Client: Which surface of the target, a HIT family protein from Bacillales, does this 63-residue minibinder cover?

The target sequence is: MTSCVFCKIVEGSLPSEKIYEDEHVVAFMNIMPVTKGHVLLIPKNHRENIYDMTEEEASNLFAVAPKIANILKEEFNPAGMNLLQNNGSHADQSVFHFHLHFIPRFDETDGYSSNWNPKVEEFTQDRIKEIAVQIRNRFGQE

The starting binder is: MSPREEFYQALAKEWIEASRDPIDARNLAQILKKFSKEARDFILEYFKENALGVFKRHLRNMQ

A model of the two together, with the target as the first chain:
Amino acid sequence: MTSCVFCKIVEGSLPSEKIYEDEHVVAFMNIMPVTKGHVLLIPKNHRENIYDMTEEEASNLFAVAPKIANILKEEFNPAGMNLLQNNGSHADQSVFHFHLHFIPRFDETDGYSSNWNPKVEEFTQDRIKEIAVQIRNRFGQE
Amino acid sequence: MSPREEFYQALAKEWIEASRDPIDARNLAQILKKFSKEARDFILEYFKENALGVFKRHLRNMQ
């Protein structure tokens, strides 16, 4: 898309610090990093998020992901790493072109944290079983 | 313009288009609160020049 910031990076009309590129994907440094080594990996084709990715595109992208992760691990020796991909603005998607974050983690001063509030009273074992049936039935309809 | 400022401008233009959807406008405003002060100030200034409902909500929420 001509208005998409990541399409402009792919085309070269917006500057970026690319660290990997092949026929299908490009990886570049996040310009607003939350930790040292914060990398983005994107498909070259404009796909808004996971709902628009083809199986082939997803395969090509994730084939590269371990390579990038291992390079970041070897270079910076982080204590861990989060791989994060957001779909929809409610889930913090701010650029509407599929992108996989690589967020090396070091300590409590990192500019990233995740918060989970398990809702075990709302999601009882019986409720979980019901939801699982609904999901399984969807696969049977395909 | 610096690479960051070019990014902020391109992002702001994309957000103006996306903010035509009221759900996206609300959600993007919440995302903007998580950005650095530099990014927020630059994007908000761009919104003042191109005024939308997202702009008004941002001004109220940033005070």

Consultant: It covers mostly loops, with a little helix. Target V5, F6, P15, I31, M32 and F96 offer nonpolar surface, while S89, H90, D92 and S94 form a more polar stretch. The binder meets them with its first two helices and a loop. All structures and outcomes here are computed predictions, and real binding may differ.

Client: Each design is compared with the parent sequence, meaning the best so far. How does E6D/I31N fare?

Consultant: It is far inferior by the score. In the parent, binder E6 on helix 1 rests against target P15, and binder I31 on helix 2 lies against target D92 and S94. Aspartate shortens the first side chain and asparagine makes the second polar. The design has no reliable placement on the target, and either replacement could be responsible.

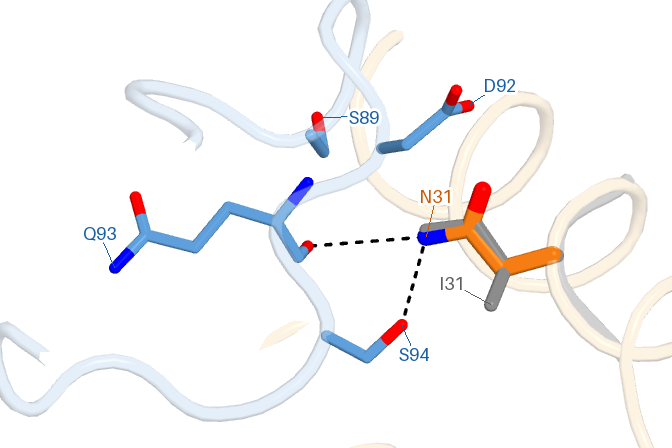
Binder I31N near target S89, D92, Q93 and S94, with the old side chain gray, the new one orange and target residues blue. These views use one predicted model apiece and draw its polar contacts as dashes; the text goes by what most predictions agree on, which may be fewer bonds.

Client: What about R4Y/E14M, both on helix 1?

Consultant: By the score it is far inferior. Binder R4 touches target I31 and hydrogen bonds to its backbone, while binder E14 bonds to the backbone of target V5 and F96. Methionine cannot reproduce a carboxylate's hydrogen bonds, and tyrosine has a different shape from arginine. Either loss might explain why the binding mode becomes uncertain.

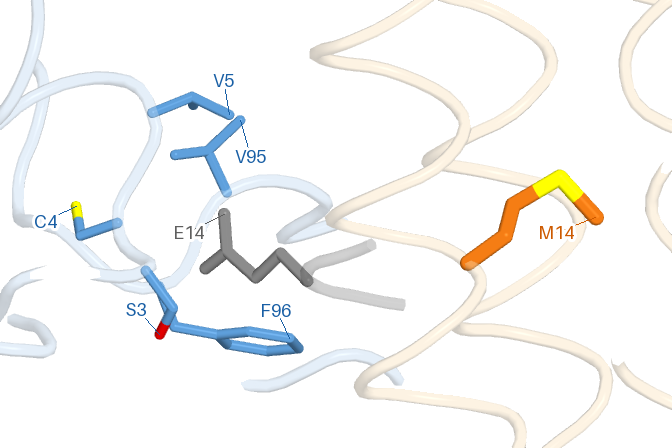
E14M overlaid on the parent's pose, near target V5, V95 and F96.

Client: And I23L/I31Y on helix 2?

Consultant: That pair is far inferior by the score. Binder I23 only grazes target S89, whereas binder I31 sits against target D92 and S94. A bulky tyrosine may not fit there, but no dependable complex emerges to show it, and I23L may contribute.

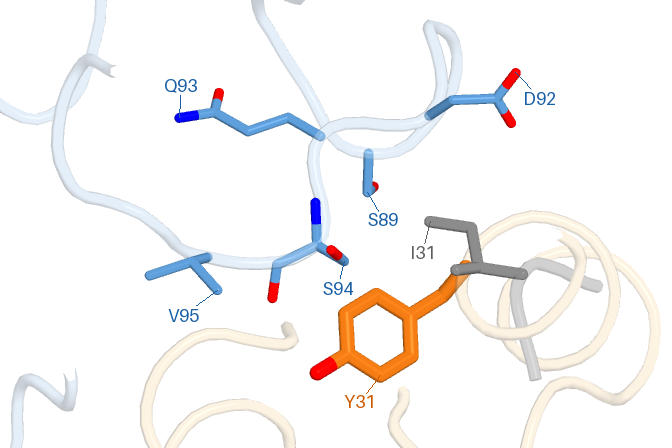
Binder I31Y overlaid on the parent's pose, near target S89, D92 and S94.

Client: What happens with F7Y/F35E?

Consultant: The score rates it far inferior. Binder F7 on helix 1 nestles among target V5, F6 and I31, and binder F35, in a loop, covers target M32. The replacements bring a hydroxyl and a charge to nonpolar surfaces, where shedding water is probably costly. The binder's position becomes uncertain.

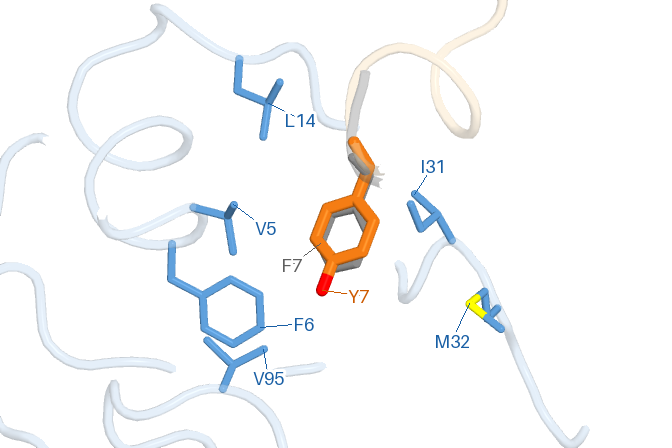
F7Y among target V5, F6, I31 and M32.

Client: How does E14V/F35I compare?

Consultant: It is far inferior to the parent sequence by the score, with no convincing docked arrangement. Valine cannot make the side-chain hydrogen bonds that binder E14 offers the target backbone, and isoleucine lacks the broad ring that lies on target M32. Their effects cannot be separated here.

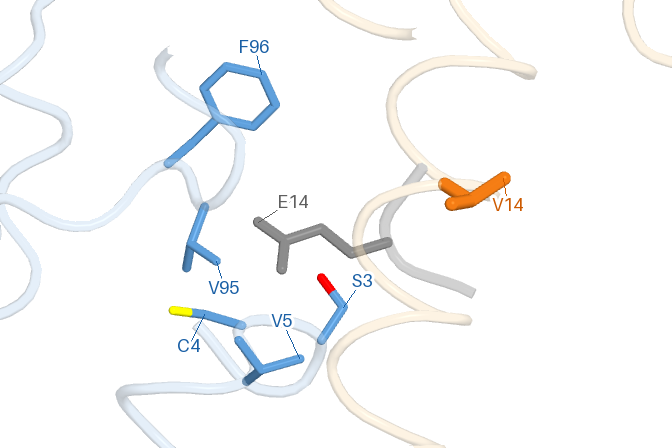
E14V superimposed on the parent's pose, beside target C4, V5 and F96.

Client: And E14L alone?

Consultant: This single replacement is far inferior by the score, and the binder again has no settled position. Leucine is roughly the size of glutamate but cannot accept hydrogen bonds from the backbone of target V5 and F96. I infer that those bonds matter: even hydrophobic target residues can present a backbone that needs a polar partner.

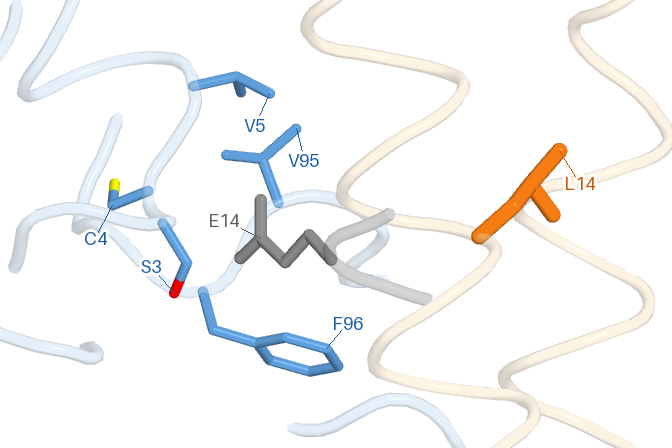
E14L superimposed on the parent's pose, beside target V5, V95 and F96.

Client: What does E6Y/F7L do?

Consultant: It comes out far inferior by the score. Tyrosine puts a large ring where binder E6 meets target P15, and leucine shrinks the side chain lying among target V5, F6 and I31. Crowding or lost packing could be the cause, but the modelled complex is too uncertain to say.

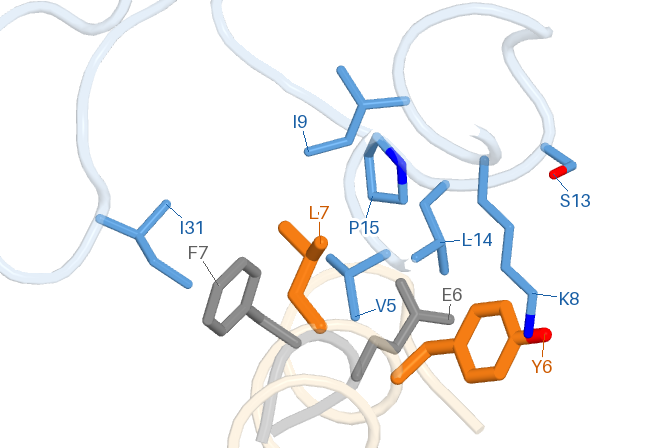
E6Y/F7L with target V5, L14, P15 and I31.

Client: What about E6L/I23Q?

Consultant: It is far superior by the score and becomes the parent sequence. Binder L6 keeps the contact with target P15, while Q23 has no lasting contact where isoleucine brushed target S89. Elsewhere on helix 1, binder L11 and E14 gain packing against target V5, and binder E17 gains a hydrogen bond to target S3. Removing a charge beside proline may help seat the helix, or a polar residue may suit position 23 better. Neither replacement can take the credit alone.

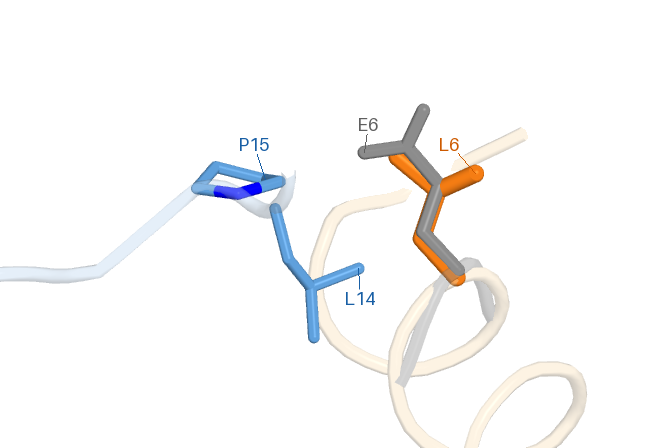
E6L beside target L14 and P15.

Client: From that parent, how does R4L/Y8R fare?

Consultant: By the score, far inferior. Leucine cannot make binder R4's hydrogen bond to the backbone of target I31, and arginine brings a charge where binder Y8, also on helix 1, lies against target M32. Both are plausible reasons why the design has no trustworthy placement.

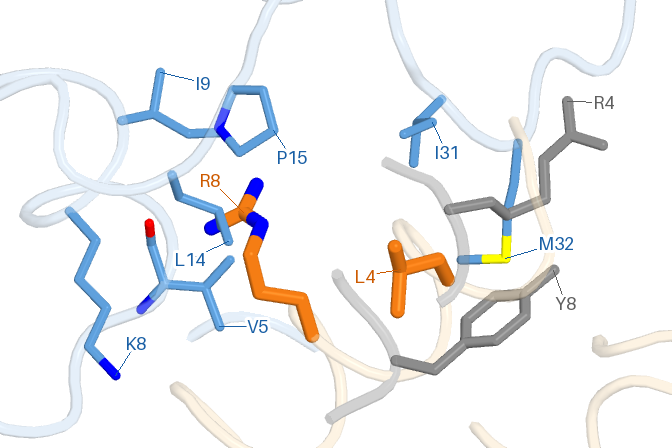
R4L/Y8R overlaid on the parent's pose, with target residues including I31 and M32.

Client: And R57Q, on helix 4?

Consultant: That design is superior by the score, so R57Q is carried forward. Neither arginine nor glutamine at binder position 57 touches the target consistently, so the contacts do not explain the gain.

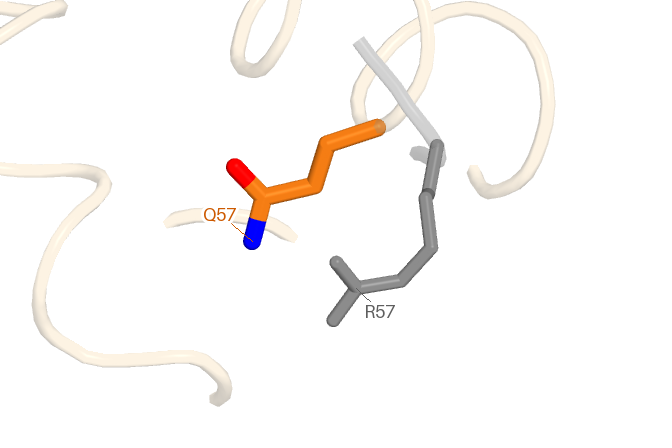
R57Q, with no target residue near enough to draw.

Client: What comes of R4D/Y8F?

Consultant: The score places it far inferior, and no clear binding mode remains. Aspartate is short and cannot donate the hydrogen bond that binder R4 gives to target I31. Phenylalanine keeps the ring that meets target M32 and drops only the hydroxyl. R4D is the more drastic chemistry, though the pair does not isolate it.

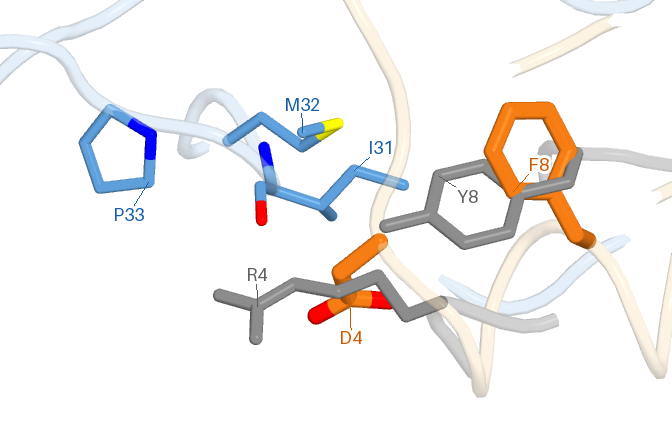
R4D/Y8F near target I31, M32 and P33.

Client: How about K13Q/F35Y?

Consultant: It is inferior by the score. Binder K13 on helix 1 has no regular partner, whereas Q13 hydrogen bonds to target K8. Binder Y35 keeps the packing on target M32 and adds a hydrogen bond to target S94. These contacts do not explain the decline, although a new hydrogen bond need not repay the cost of taking polar groups out of water.

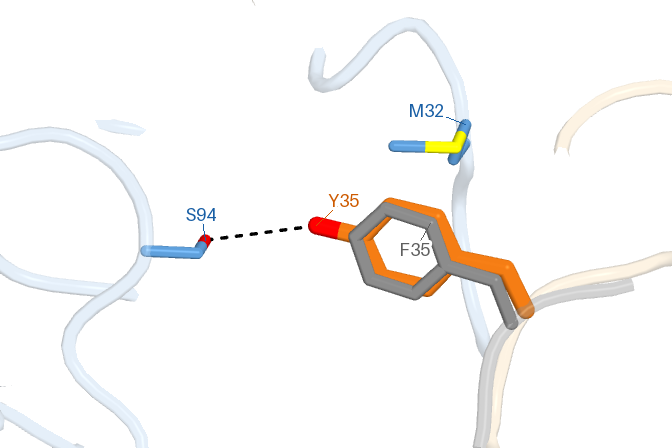
F35Y beside target M32 and S94.

Client: And E14A/A39E?

Consultant: This one is far inferior by the score, with no reliable pose. Alanine removes binder E14's hydrogen bonds and its reach toward target V5 and F96, in keeping with the other replacements there. Binder A39 on helix 3 only skims target M32, and a larger, charged residue there may add to the harm.

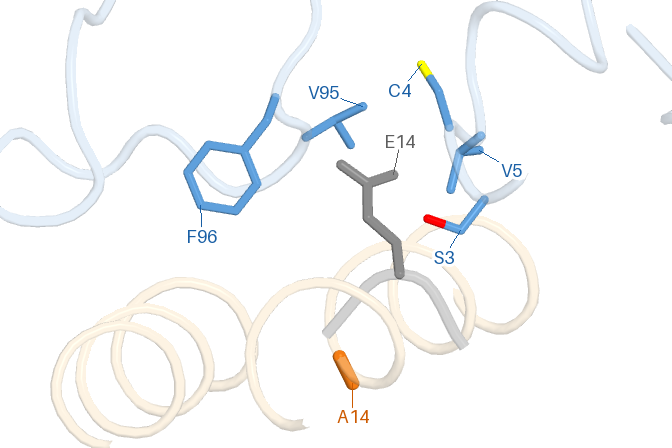
E14A overlaid on the parent's pose, near target V5, V95 and F96.

Client: What is the result for L6T/L28I?

Consultant: It ranks far inferior by the score. Binder T6 touches target L14 instead of P15, and I28 on helix 2 loses leucine's contact with target F96. Binder I31 picks up target S89, but binder L11 and E14 stop packing against target V5. Both new residues branch close to the backbone, which may alter how the helices sit.

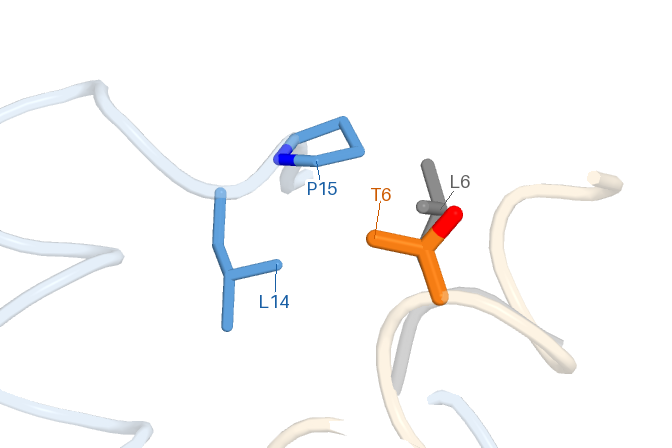
L6T beside target L14 and P15.

Client: What about E38D/N61D?

Consultant: The design is inferior by the score. Binder positions 38 on helix 3 and 61 on helix 4 have no persistent target contact before or after, and binder I31 gains one with target S89. That leaves the result unexplained, though aspartate's low tendency to form helices is a possible cause.

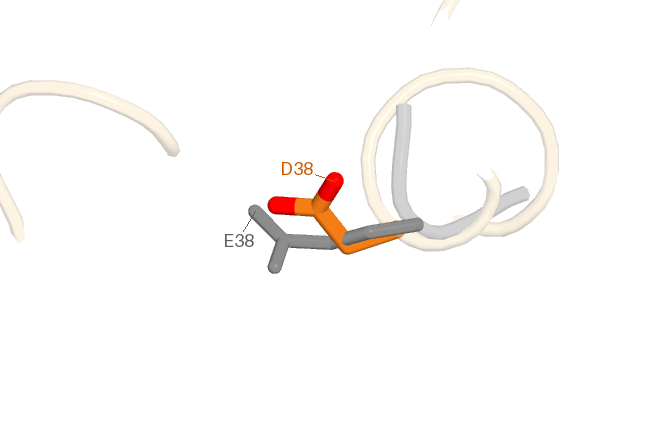
E38D, with no target residue within drawing range.

Client: How does A10Y/K34R do?

Consultant: By the score it is far inferior. Binder A10 on helix 1 fits against target V5 and L14, and tyrosine keeps both while reaching target K8. On helix 2, binder R34 preserves lysine's salt bridge to target D92. Binder L6 gains target L14, but binder L11 and E14 lose their packing on target V5. The large ring may wedge helix 1 outward, although K34R cannot be cleared.

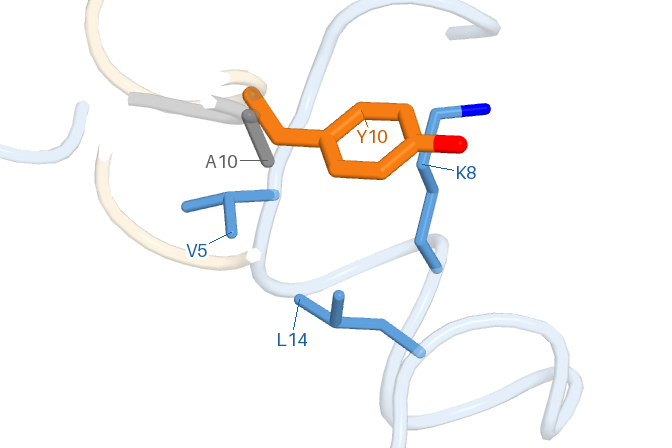
A10Y with target V5, K8 and L14.

Client: And K56E/H58F, on helix 4?

Consultant: It is superior by the score, and both replacements join the parent sequence. Neither binder position holds a target contact before or after, and binder F7 loses its contact with target F6. The interface does not explain the gain; an effect on the binder's own fold is only a possibility.

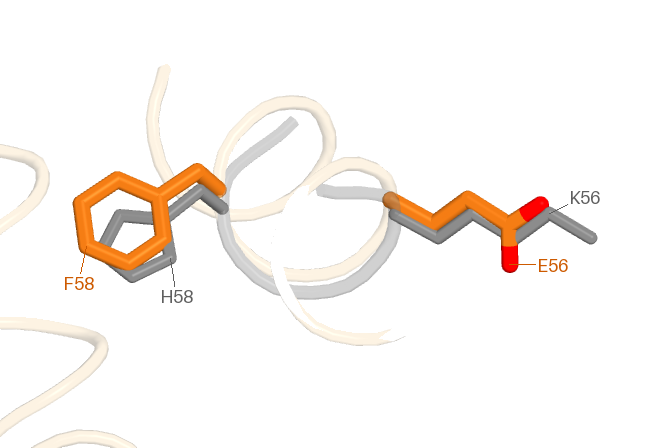
K56E/H58F, with no target residue close enough to show.

Client: What does Y8E/L11F give?

Consultant: A design that is far inferior by the score. Binder E8 gives up tyrosine's contact with target M32, and F11 meets target V95 instead of V5. Binder F7 gains target I9, but binder A10 loses target L14, and E14 loses packing on target V5 and V95. This suggests that helix 1 shifts, through the lost ring, the added bulk or both.

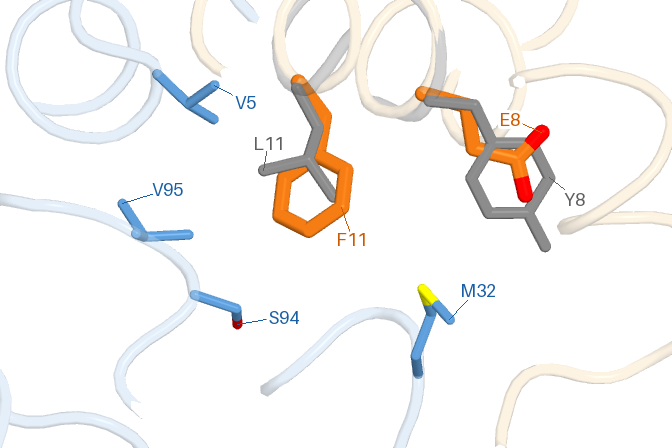
Y8E/L11F with target V5, M32, S94 and V95.

Client: And L6Q?

Consultant: It is about level by the score, so the parent sequence keeps L6. Glutamine lies against target P15 as leucine does. Binder position 6 therefore seems not to need a strongly hydrophobic residue, and an uncharged side chain of similar reach may be enough.

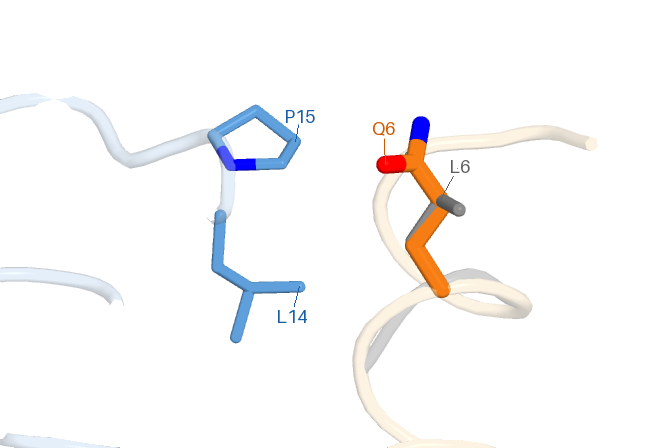
L6Q next to target L14 and P15.

Client: Which design is best overall?

Consultant: The one carrying E6L/I23Q/K56E/R57Q/H58F, which is far superior to the start by the score and has a confidently predicted interface. Its sequence is: MSPRELFYQALAKEWIEASRDPQDARNLAQILKKFSKEARDFILEYFKENALGVFEQFLRNMQ

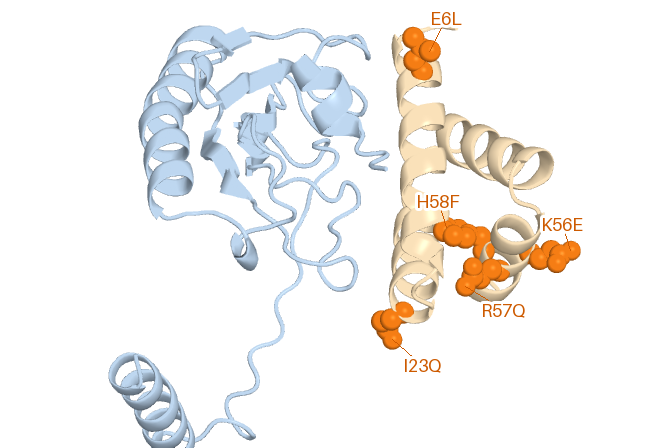
The whole final complex, with the target pale blue, the binder pale orange and side chains that differ from the start as orange spheres.

Client: So what does this target want from a binder?

Consultant: The predictions most clearly favor glutamate at binder position 14, hydrogen bonding to the backbone of target V5 and F96. Around it they favor closely fitted nonpolar side chains: a small A10 and a leucine at 11 against target V5, an aromatic F7 among target V5, I31 and M32, the rings of Y8 and F35 on target M32, and L28 on target F96. They also favor keeping binder R4 at the backbone of target I31, and binder I31 against target D92 and S94. Apart from E14, these preferences rest on paired replacements and are less certain.

The modelled interface also uses hydrogen bonds from binder W15 to target S94, E17 to target S3, and D24 and N27 to target S89, plus binder K34's salt bridge to target D92, though none is tested alone. Leucine or glutamine serves at binder position 6, and helix 4 can improve a design without touching the target. The predictions argue against a nonpolar residue at 14 and, more tentatively, against charges facing target M32, extra bulk beside target V5, and adding hydrogen bonds merely for their own sake.